User: Which surface does this antibody Fv cover on its target, a YbaB/EbfC family DNA-binding protein from Ammonifex?

Target sequence: MWELSGLGDLLNKVGKIAEALKESRVEVQGKWVTLVFNGMQEVLRIRVAPEGCKDIGKLEADLARTFNQGLILSRQAAKKKIEEITGWSIPEIPGLL

Starting antibody: VH: EVQLVESGGGLVQPGGSLRLSCAASGFDLDNNTIHWVRQAPGKGLEWVASISLLMEEISYADSVKGRFTISADTSKNTAYLQMNSLRAEDTAVYYCARGGYAEYNDVYYNNNGLGYWGQGTLVTVSS VL: DIQMTQSPSSLSASVGDRVTITCRASQSIYSKLAWYQQKPGKAPKLLIYSASTLQSGVPSRFSGSRSGTDFTLTISSLQPEDFATYYCQQYKSSYPLTFGQGTKVEIK

Predicted complex (target, then binder):
Amino acid sequence: MWELSGLGDLLNKVGKIAEALKESRVEVQGKWVTLVFNGMQEVLRIRVAPEGCKDIGKLEADLARTFNQGLILSRQAAKKKIEEITGWSIPEIPGLL
Amino acid sequence: EVQLVESGGGLVQPGGSLRLSCAASGFDLDNNTIHWVRQAPGKGLEWVASISLLMEEISYADSVKGRFTISADTSKNTAYLQMNSLRAEDTAVYYCARGGYAEYNDVYYNNNGLGYWGQGTLVTVSS
Amino acid sequence: DIQMTQSPSSLSASVGDRVTITCRASQSIYSKLAWYQQKPGKAPKLLIYSASTLQSGVPSRFSGSRSGTDFTLTISSLQPEDFATYYCQQYKSSYPLTFGQGTKVEIK
């Protein structure tokens, strides 16, 4: 439930949240791929090891797995940052923040 | 096994130059950030410079901007710190360091702590 | 720049004591804080990252906590090998990285 006394505080914190998420970095490594996300779940960098290019099927599998784990980590980092800025306790919801 | 080995320290006069090397093994420099952190005798730790080949970013502490240059040679898997116009206050043990990893469901992520350090190399700037 | 103020600068304790070291950031750094142990003549060793997460291989007697801009490293039962200097370090997403001045822990 959002209280009226908290509206100004929430609006100020939305700006801090957006800035903090955009500046955050989550760097993850699979077997052949390295990915960098920010807290807005944007992919900032992809790097593929040349050895991974020897078997495209295995590379694609590694990429899909590494991407999915990186997205989970990005959401977890965003959740933690939002909790730290707001003081809220955000419940775990599988597949969400 | 992840290892970092510094070399190139020594005695140098004020105004002189020195190049430090940080040889990396057990990981690719291309995918990591290397930091130089120094410690003056009897003093605390001071960050000096960082290079991320992954993000193509370089940063320097204000105390060394314009005098020090960080670089890397990926063919040798080695980072460098070129130190020019050295001053007595640059006297320190210089460490190179890399971010630590944490594991999550069979992937590794940078935990942003400095989890791997070299042994350090001493730089003495004295007349 | 973000200043990290550590206290105490030194302390003496007996084996088995609970030891607490504090670190205050000059502005909010959220949980972007690491703790290091450094023994004489050696490189620092990472103990804790993200304010409270224990680095792999670090004994469970070490723990970290955060209250606002105040951070605490606790050694629940001091061991002889814990003689060292401890540093906090902030790594909020922009440089410079800054360290506290250190806390020397001496074993009686």

Expert: It covers a set of strands and the helical surface beside them. Heavy CDR-H2 lies over target Thr34, Val36, Leu44, Arg45 and Arg47. CDR-H3 pairs with the backbone of target Glu27 and Gln29 and reaches the helix from Arg65 to Gln76, while light CDR-L1 meets target Lys81, Glu84 and Ile85. Numbering runs sequentially along each chain, without an antibody scheme. All structures and binding outcomes here are computed, and none is measured.

User: Call the best design so far the parent. What does heavy p.Asn110Ile do to it?

Expert: Predicted binding is far weaker. Heavy Asn110, in CDR-H3, rests against target Glu27 and hydrogen bonds to it through both backbone and side chain. With isoleucine, the model finds no reliable pose. Isoleucine cannot supply the side-chain bond, which may be part of the cost.

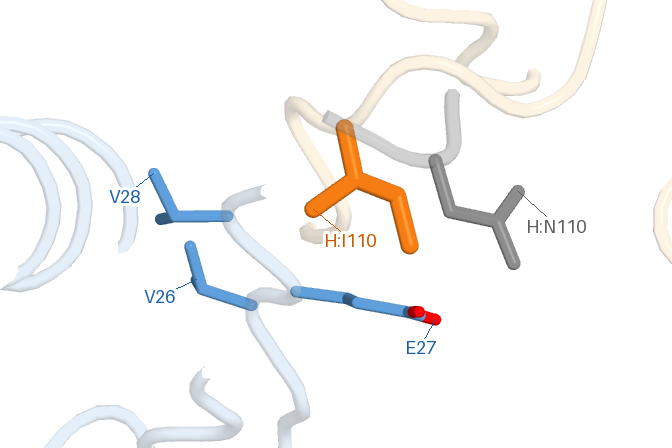
Heavy p.Asn110Ile is shown with the old side chain in gray, the new one in orange, and target Val26, Glu27 and Val28 in blue. The close-ups each come from a single predicted structure, whose polar contacts are dashed; the text follows the consensus of the predictions, so the two can differ.

User: What about heavy p.Leu54Tyr, in CDR-H2?

Expert: This mutation is predicted to weaken binding greatly. Heavy Leu54 nestles among target Thr34, Val36, Arg45 and Arg47, with a backbone hydrogen bond to Arg45. The tyrosine variant cannot be placed with confidence. One possibility is that its hydroxyl sits poorly on a patch that offers mostly nonpolar packing.

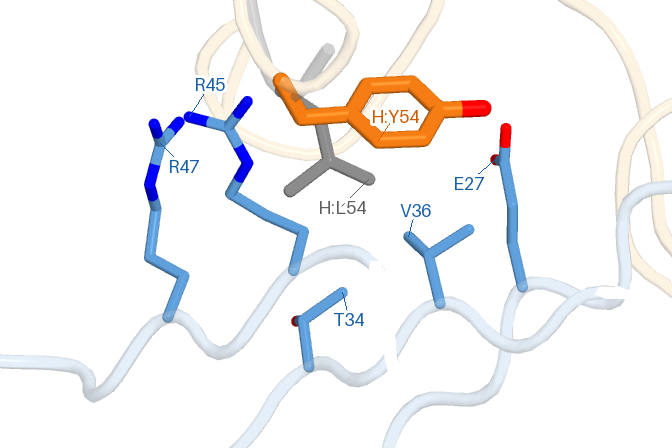
Heavy p.Leu54Tyr is laid onto the parent's pose beside target Thr34, Val36, Arg45 and Arg47.

User: And next door, heavy p.Met55Ile?

Expert: Predicted binding is sharply reduced. Heavy Met55 lies against target Val36 and Leu44, whereas isoleucine yields no dependable complex. Both side chains are hydrophobic, so shape probably matters: flexible methionine can reach where a shorter, beta-branched residue cannot.

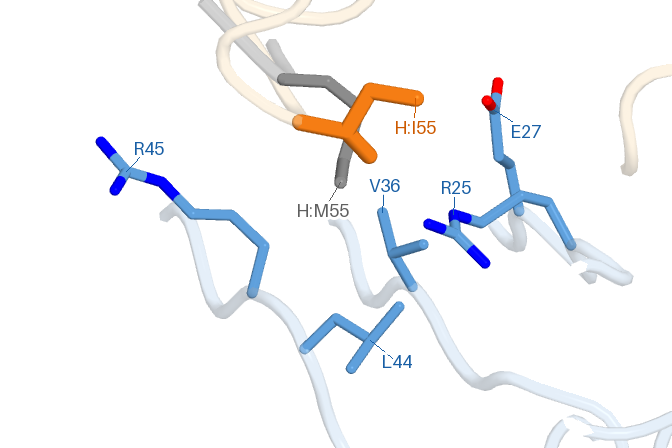
Heavy p.Met55Ile appears with target Val36, Leu44 and Arg45.

User: How does heavy p.Leu53Pro fare in the same loop?

Expert: It is predicted to be damaging. Either residue only grazes target Arg47, and heavy Met55 even gains contact with target Arg45, so the contacts do not explain the loss. Proline may constrain the backbone that positions its neighbours.

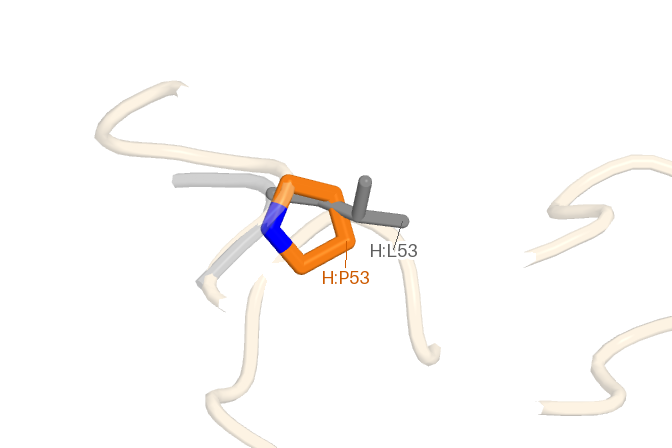
Heavy p.Leu53Pro is shown with no target residue near enough to draw.

User: In CDR-L3, what happens with light p.Ser93Ile?

Expert: Predicted binding is much weaker. Light Ser93 touches target Glu23, and the isoleucine variant has no trustworthy placement. A larger, nonpolar side chain may be hard to accommodate beside that acidic residue.

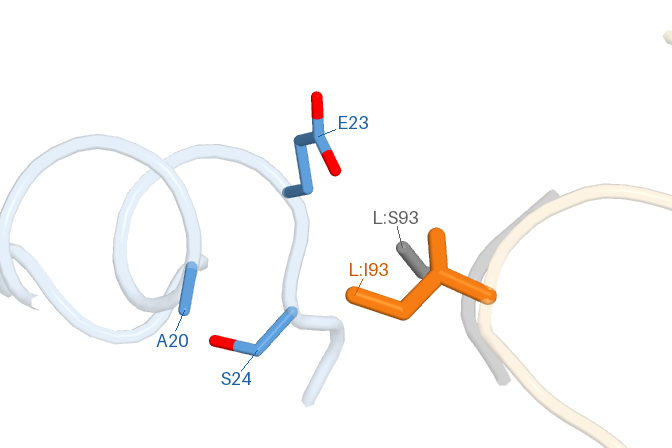
Light p.Ser93Ile is drawn near target Ala20, Glu23 and Ser24.

User: What does heavy p.Asn110Ser give?

Expert: It is predicted to be severely damaging. The parent's hydrogen bonds and packing at target Glu27 give way to an uncertain pose. Serine can hydrogen bond but is shorter than asparagine, which suggests that polarity alone is not enough.

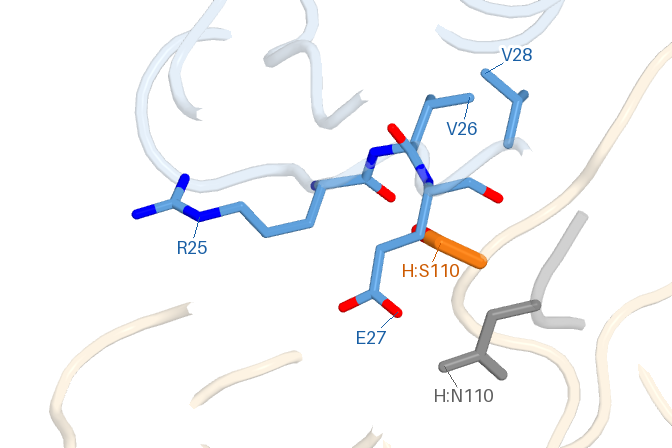
Heavy p.Asn110Ser is overlaid on the parent's pose with target Arg25, Val26, Glu27 and Val28.

User: And heavy p.Asn110Gln?

Expert: Here too, predicted binding is greatly reduced. Glutamine keeps the amide that asparagine offers target Glu27, but carries it a methylene further out, and no convincing complex emerges. The site seems to depend on exactly where the polar group lands.

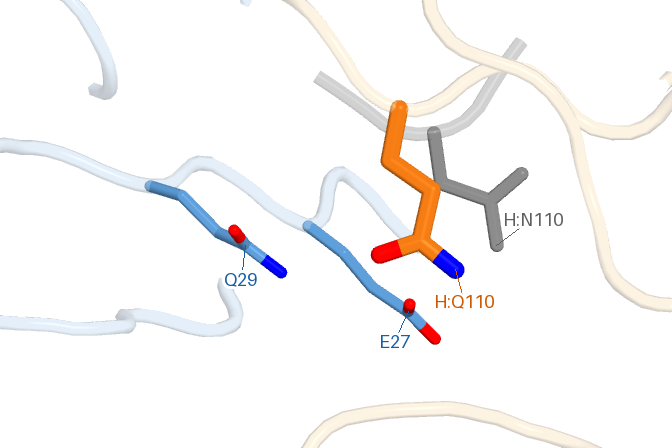
Heavy p.Asn110Gln is superimposed on the parent's pose next to target Glu27 and Gln29.

User: Elsewhere in CDR-H3, what is the effect of heavy p.Val107Leu?

Expert: Predicted binding is weaker. Heavy Val107 sits against target Thr66 and Gln69. Leucine keeps Gln69 but trades Thr66 for Val28 and Arg65. Meanwhile heavy Tyr104 loses its packing against target Ile72 and Leu73 and its hydrogen bond to Gln76. The longer side chain plausibly shifts the loop, lifting that tyrosine off the helix.

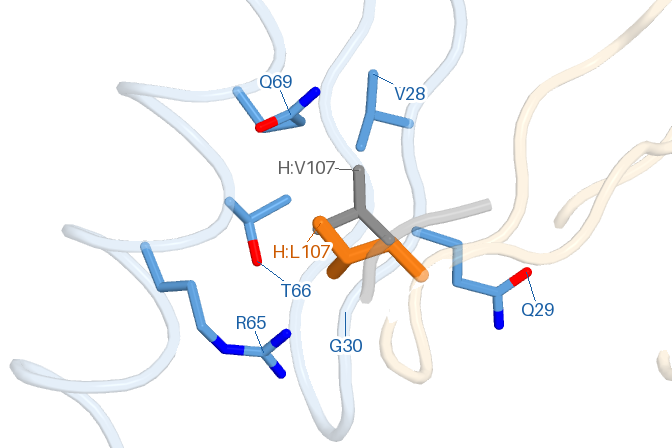
Heavy p.Val107Leu is shown among target Val28, Arg65, Thr66 and Gln69.

User: How about light p.Ser52Thr, in CDR-L2?

Expert: Predicted binding is essentially unchanged. Neither residue makes lasting contact with the target, so the added methyl group probably has little to act on. The starting design remains the parent.

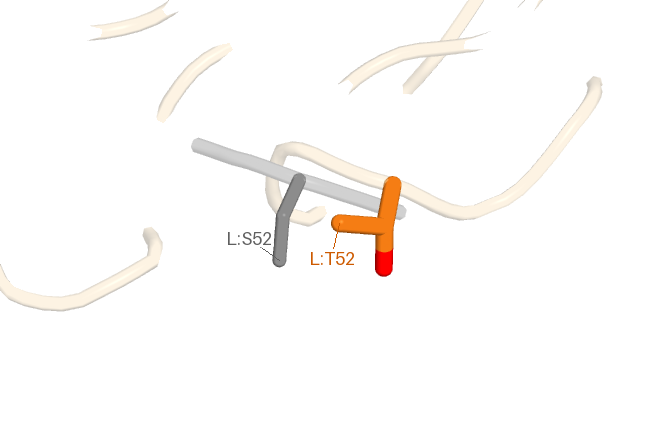
Light p.Ser52Thr appears without target residues, as none is close enough.

User: What does the trial of heavy p.Tyr109His show?

Expert: The mutation is predicted to weaken binding drastically. Heavy Tyr109, in CDR-H3, leans on target Val28 and Leu73, spanning strand and helix. Histidine leaves the pose unresolved. Its smaller, more polar ring is likely a poor partner for those hydrophobic side chains.

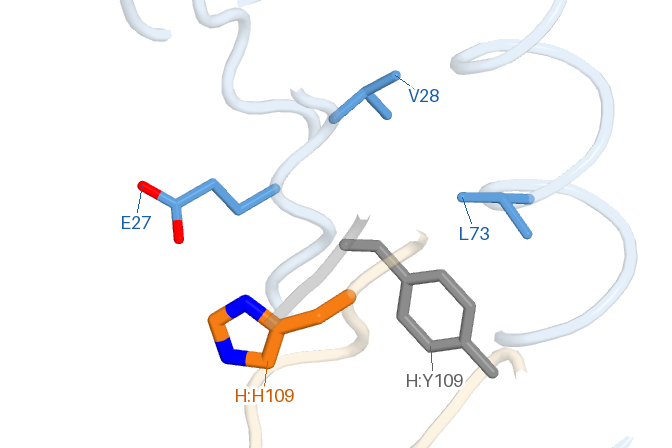
Heavy p.Tyr109His is drawn with target Glu27, Val28 and Leu73.

User: And heavy p.Gly99Asp, at the base of CDR-H3?

Expert: Predicted binding is improved, and this variant becomes the parent. Neither glycine nor aspartate holds a contact with the target, but the surroundings change. Heavy Tyr101 gains a hydrogen bond to target Glu27, and heavy Val107 takes over from heavy Tyr109 against target Val28. Light Ser31 loses its backbone hydrogen bond to target Glu84. The benefit looks indirect, perhaps because replacing a flexible glycine settles the loop's shape.

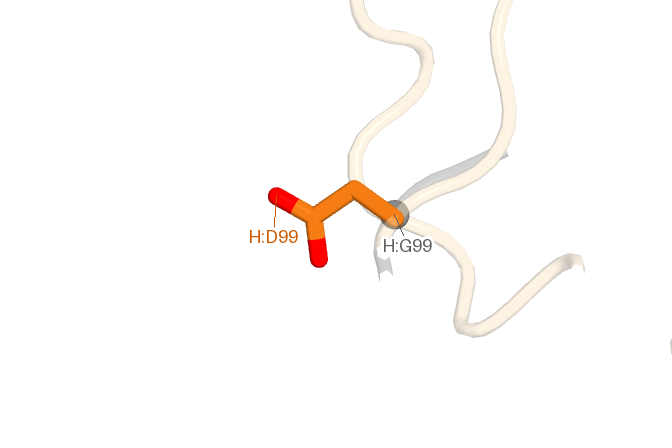
Heavy p.Gly99Asp is shown with no target residue within drawing range.

User: With heavy Asp99 in place, what does heavy p.Tyr101Trp do?

Expert: It is predicted to be advantageous, and it is carried forward. Heavy Tyr101 hydrogen bonds to target Glu27 and Gln29 and rests on Gln29. Tryptophan gives up those bonds and lies along Glu27, Val28 and Gln29, while heavy Leu54 loses a contact with Glu27. Broader coverage of the strand by the larger ring apparently outweighs these losses.

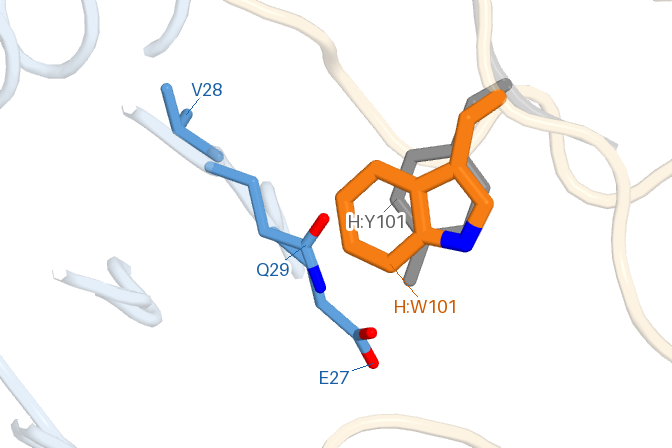
Heavy p.Tyr101Trp appears alongside target Glu27, Val28 and Gln29.

User: On that parent, what about light p.Lys32Glu?

Expert: Predicted binding is stronger, so this mutation is kept too. Light Lys32, in CDR-L1, only brushes target Lys81, putting like charges near each other. Glutamate forms a salt bridge with that lysine, and heavy Tyr104 also gains contact with target Gln69. Turning repulsion into attraction is the likeliest explanation.

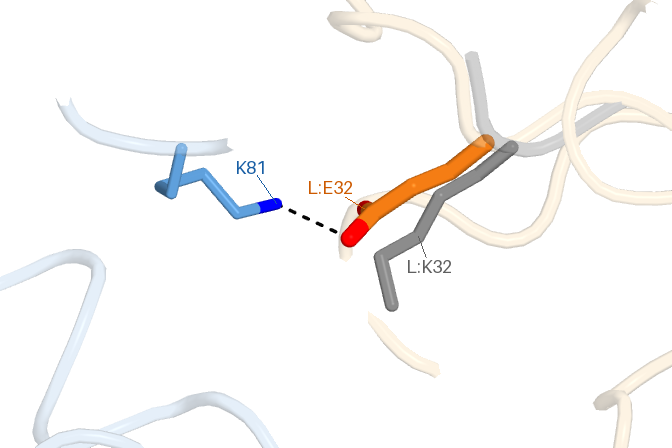
Light p.Lys32Glu is shown with target Lys81.

User: Back in CDR-H2, how does heavy p.Leu54Phe compare?

Expert: It is predicted to be tolerated, with no clear gain, so the parent keeps leucine. Phenylalanine preserves the packing against target Thr34, Val36, Arg45 and Arg47 and the backbone bond to Arg45, though heavy Asp30 loses its backbone bond to target Arg47. An aromatic ring can therefore fit. That points to the hydroxyl as tyrosine's problem, although that trial has a different parent.

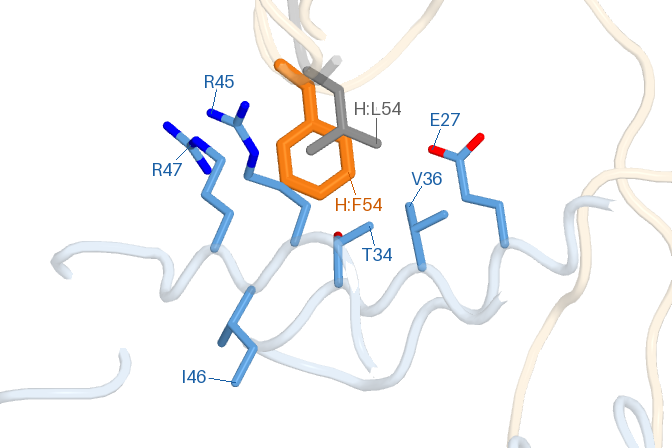
Heavy p.Leu54Phe is drawn among target Thr34, Val36, Arg45 and Arg47.

User: What comes of heavy p.Tyr109Lys?

Expert: Predicted binding is far weaker. In this parent, heavy Tyr109 lies against target Leu73, and with lysine the model cannot settle on a pose. Together with the histidine result, this suggests that the spot favors a broad, largely nonpolar ring over a polar or charged replacement.

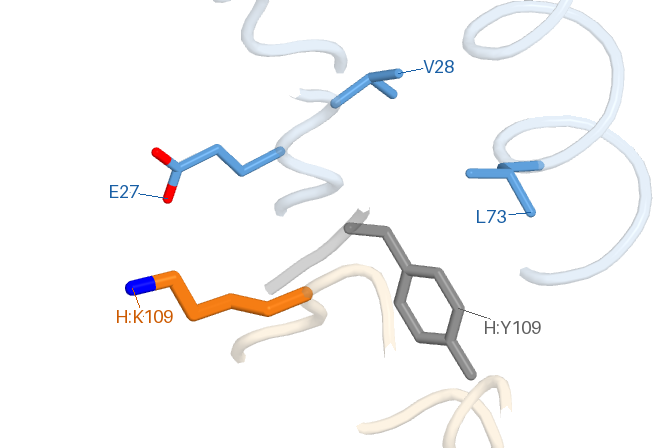
Heavy p.Tyr109Lys appears near target Glu27, Val28 and Leu73.

User: And heavy p.Asn110Thr?

Expert: Predicted binding is reduced, so asparagine stays. Threonine retains the backbone and side-chain hydrogen bonds to target Glu27 but no longer packs against it, which may account for the drop. The loss is milder than with isoleucine, serine or glutamine, though the changed parent could contribute to that.

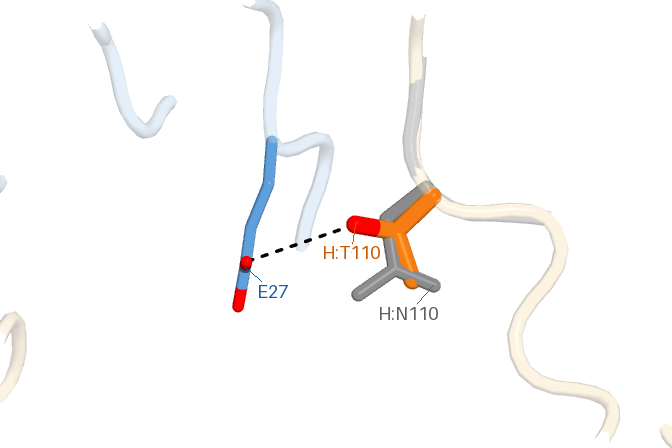
Heavy p.Asn110Thr is shown beside target Glu27.

User: Which design comes out best overall?

Expert: It is the one carrying heavy p.Gly99Asp + heavy p.Tyr101Trp + light p.Lys32Glu. Its predicted binding is far stronger than the starting design's, and its interface is modelled with confidence.

Final antibody: VH: EVQLVESGGGLVQPGGSLRLSCAASGFDLDNNTIHWVRQAPGKGLEWVASISLLMEEISYADSVKGRFTISADTSKNTAYLQMNSLRAEDTAVYYCARDGWAEYNDVYYNNNGLGYWGQGTLVTVSS VL: DIQMTQSPSSLSASVGDRVTITCRASQSIYSELAWYQQKPGKAPKLLIYSASTLQSGVPSRFSGSRSGTDFTLTISSLQPEDFATYYCQQYKSSYPLTFGQGTKVEIK

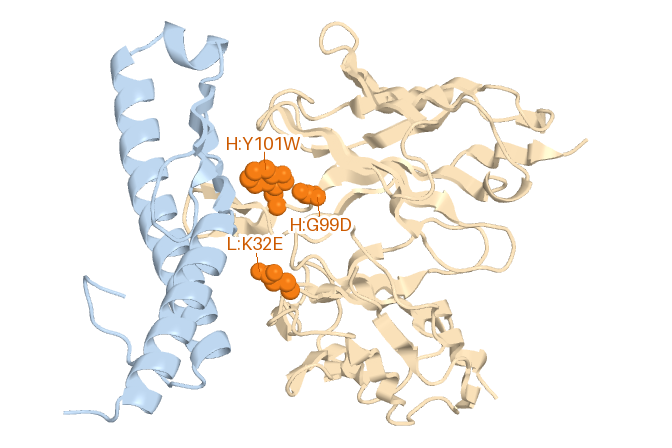
The whole final complex is shown with the target in pale blue, the antibody in pale orange, and the side chains that differ from the start as orange spheres.

User: So what does this target want from a binder?

Expert: Along the target strand from Glu27 to Gln29, the predictions favor backbone pairing with heavy Tyr108 and Asn110, asparagine's particular reach at 110, and a broad ring such as heavy Trp101. Against the helix, they favor compact heavy Val107 and aromatic heavy Tyr109, with heavy Tyr104 kept against target Ile72 and Leu73. Heavy Asp99 appears to support this loop indirectly.

Around target Val36 and Leu44, they favor nonpolar side chains of suitable shape: leucine or phenylalanine at heavy 54 and methionine at heavy 55. Acidic residues meet the target's basic ones, with light Glu32 favored opposite Lys81 and heavy Glu56, which no trial varies, paired with Arg45.

The predictions argue against a positive charge facing target Lys81, any of the tried replacements for heavy Asn110, and histidine or lysine at heavy 109. They also disfavor proline at heavy 53, tyrosine at heavy 54, leucine at heavy 107, and isoleucine at heavy 55 or light 93.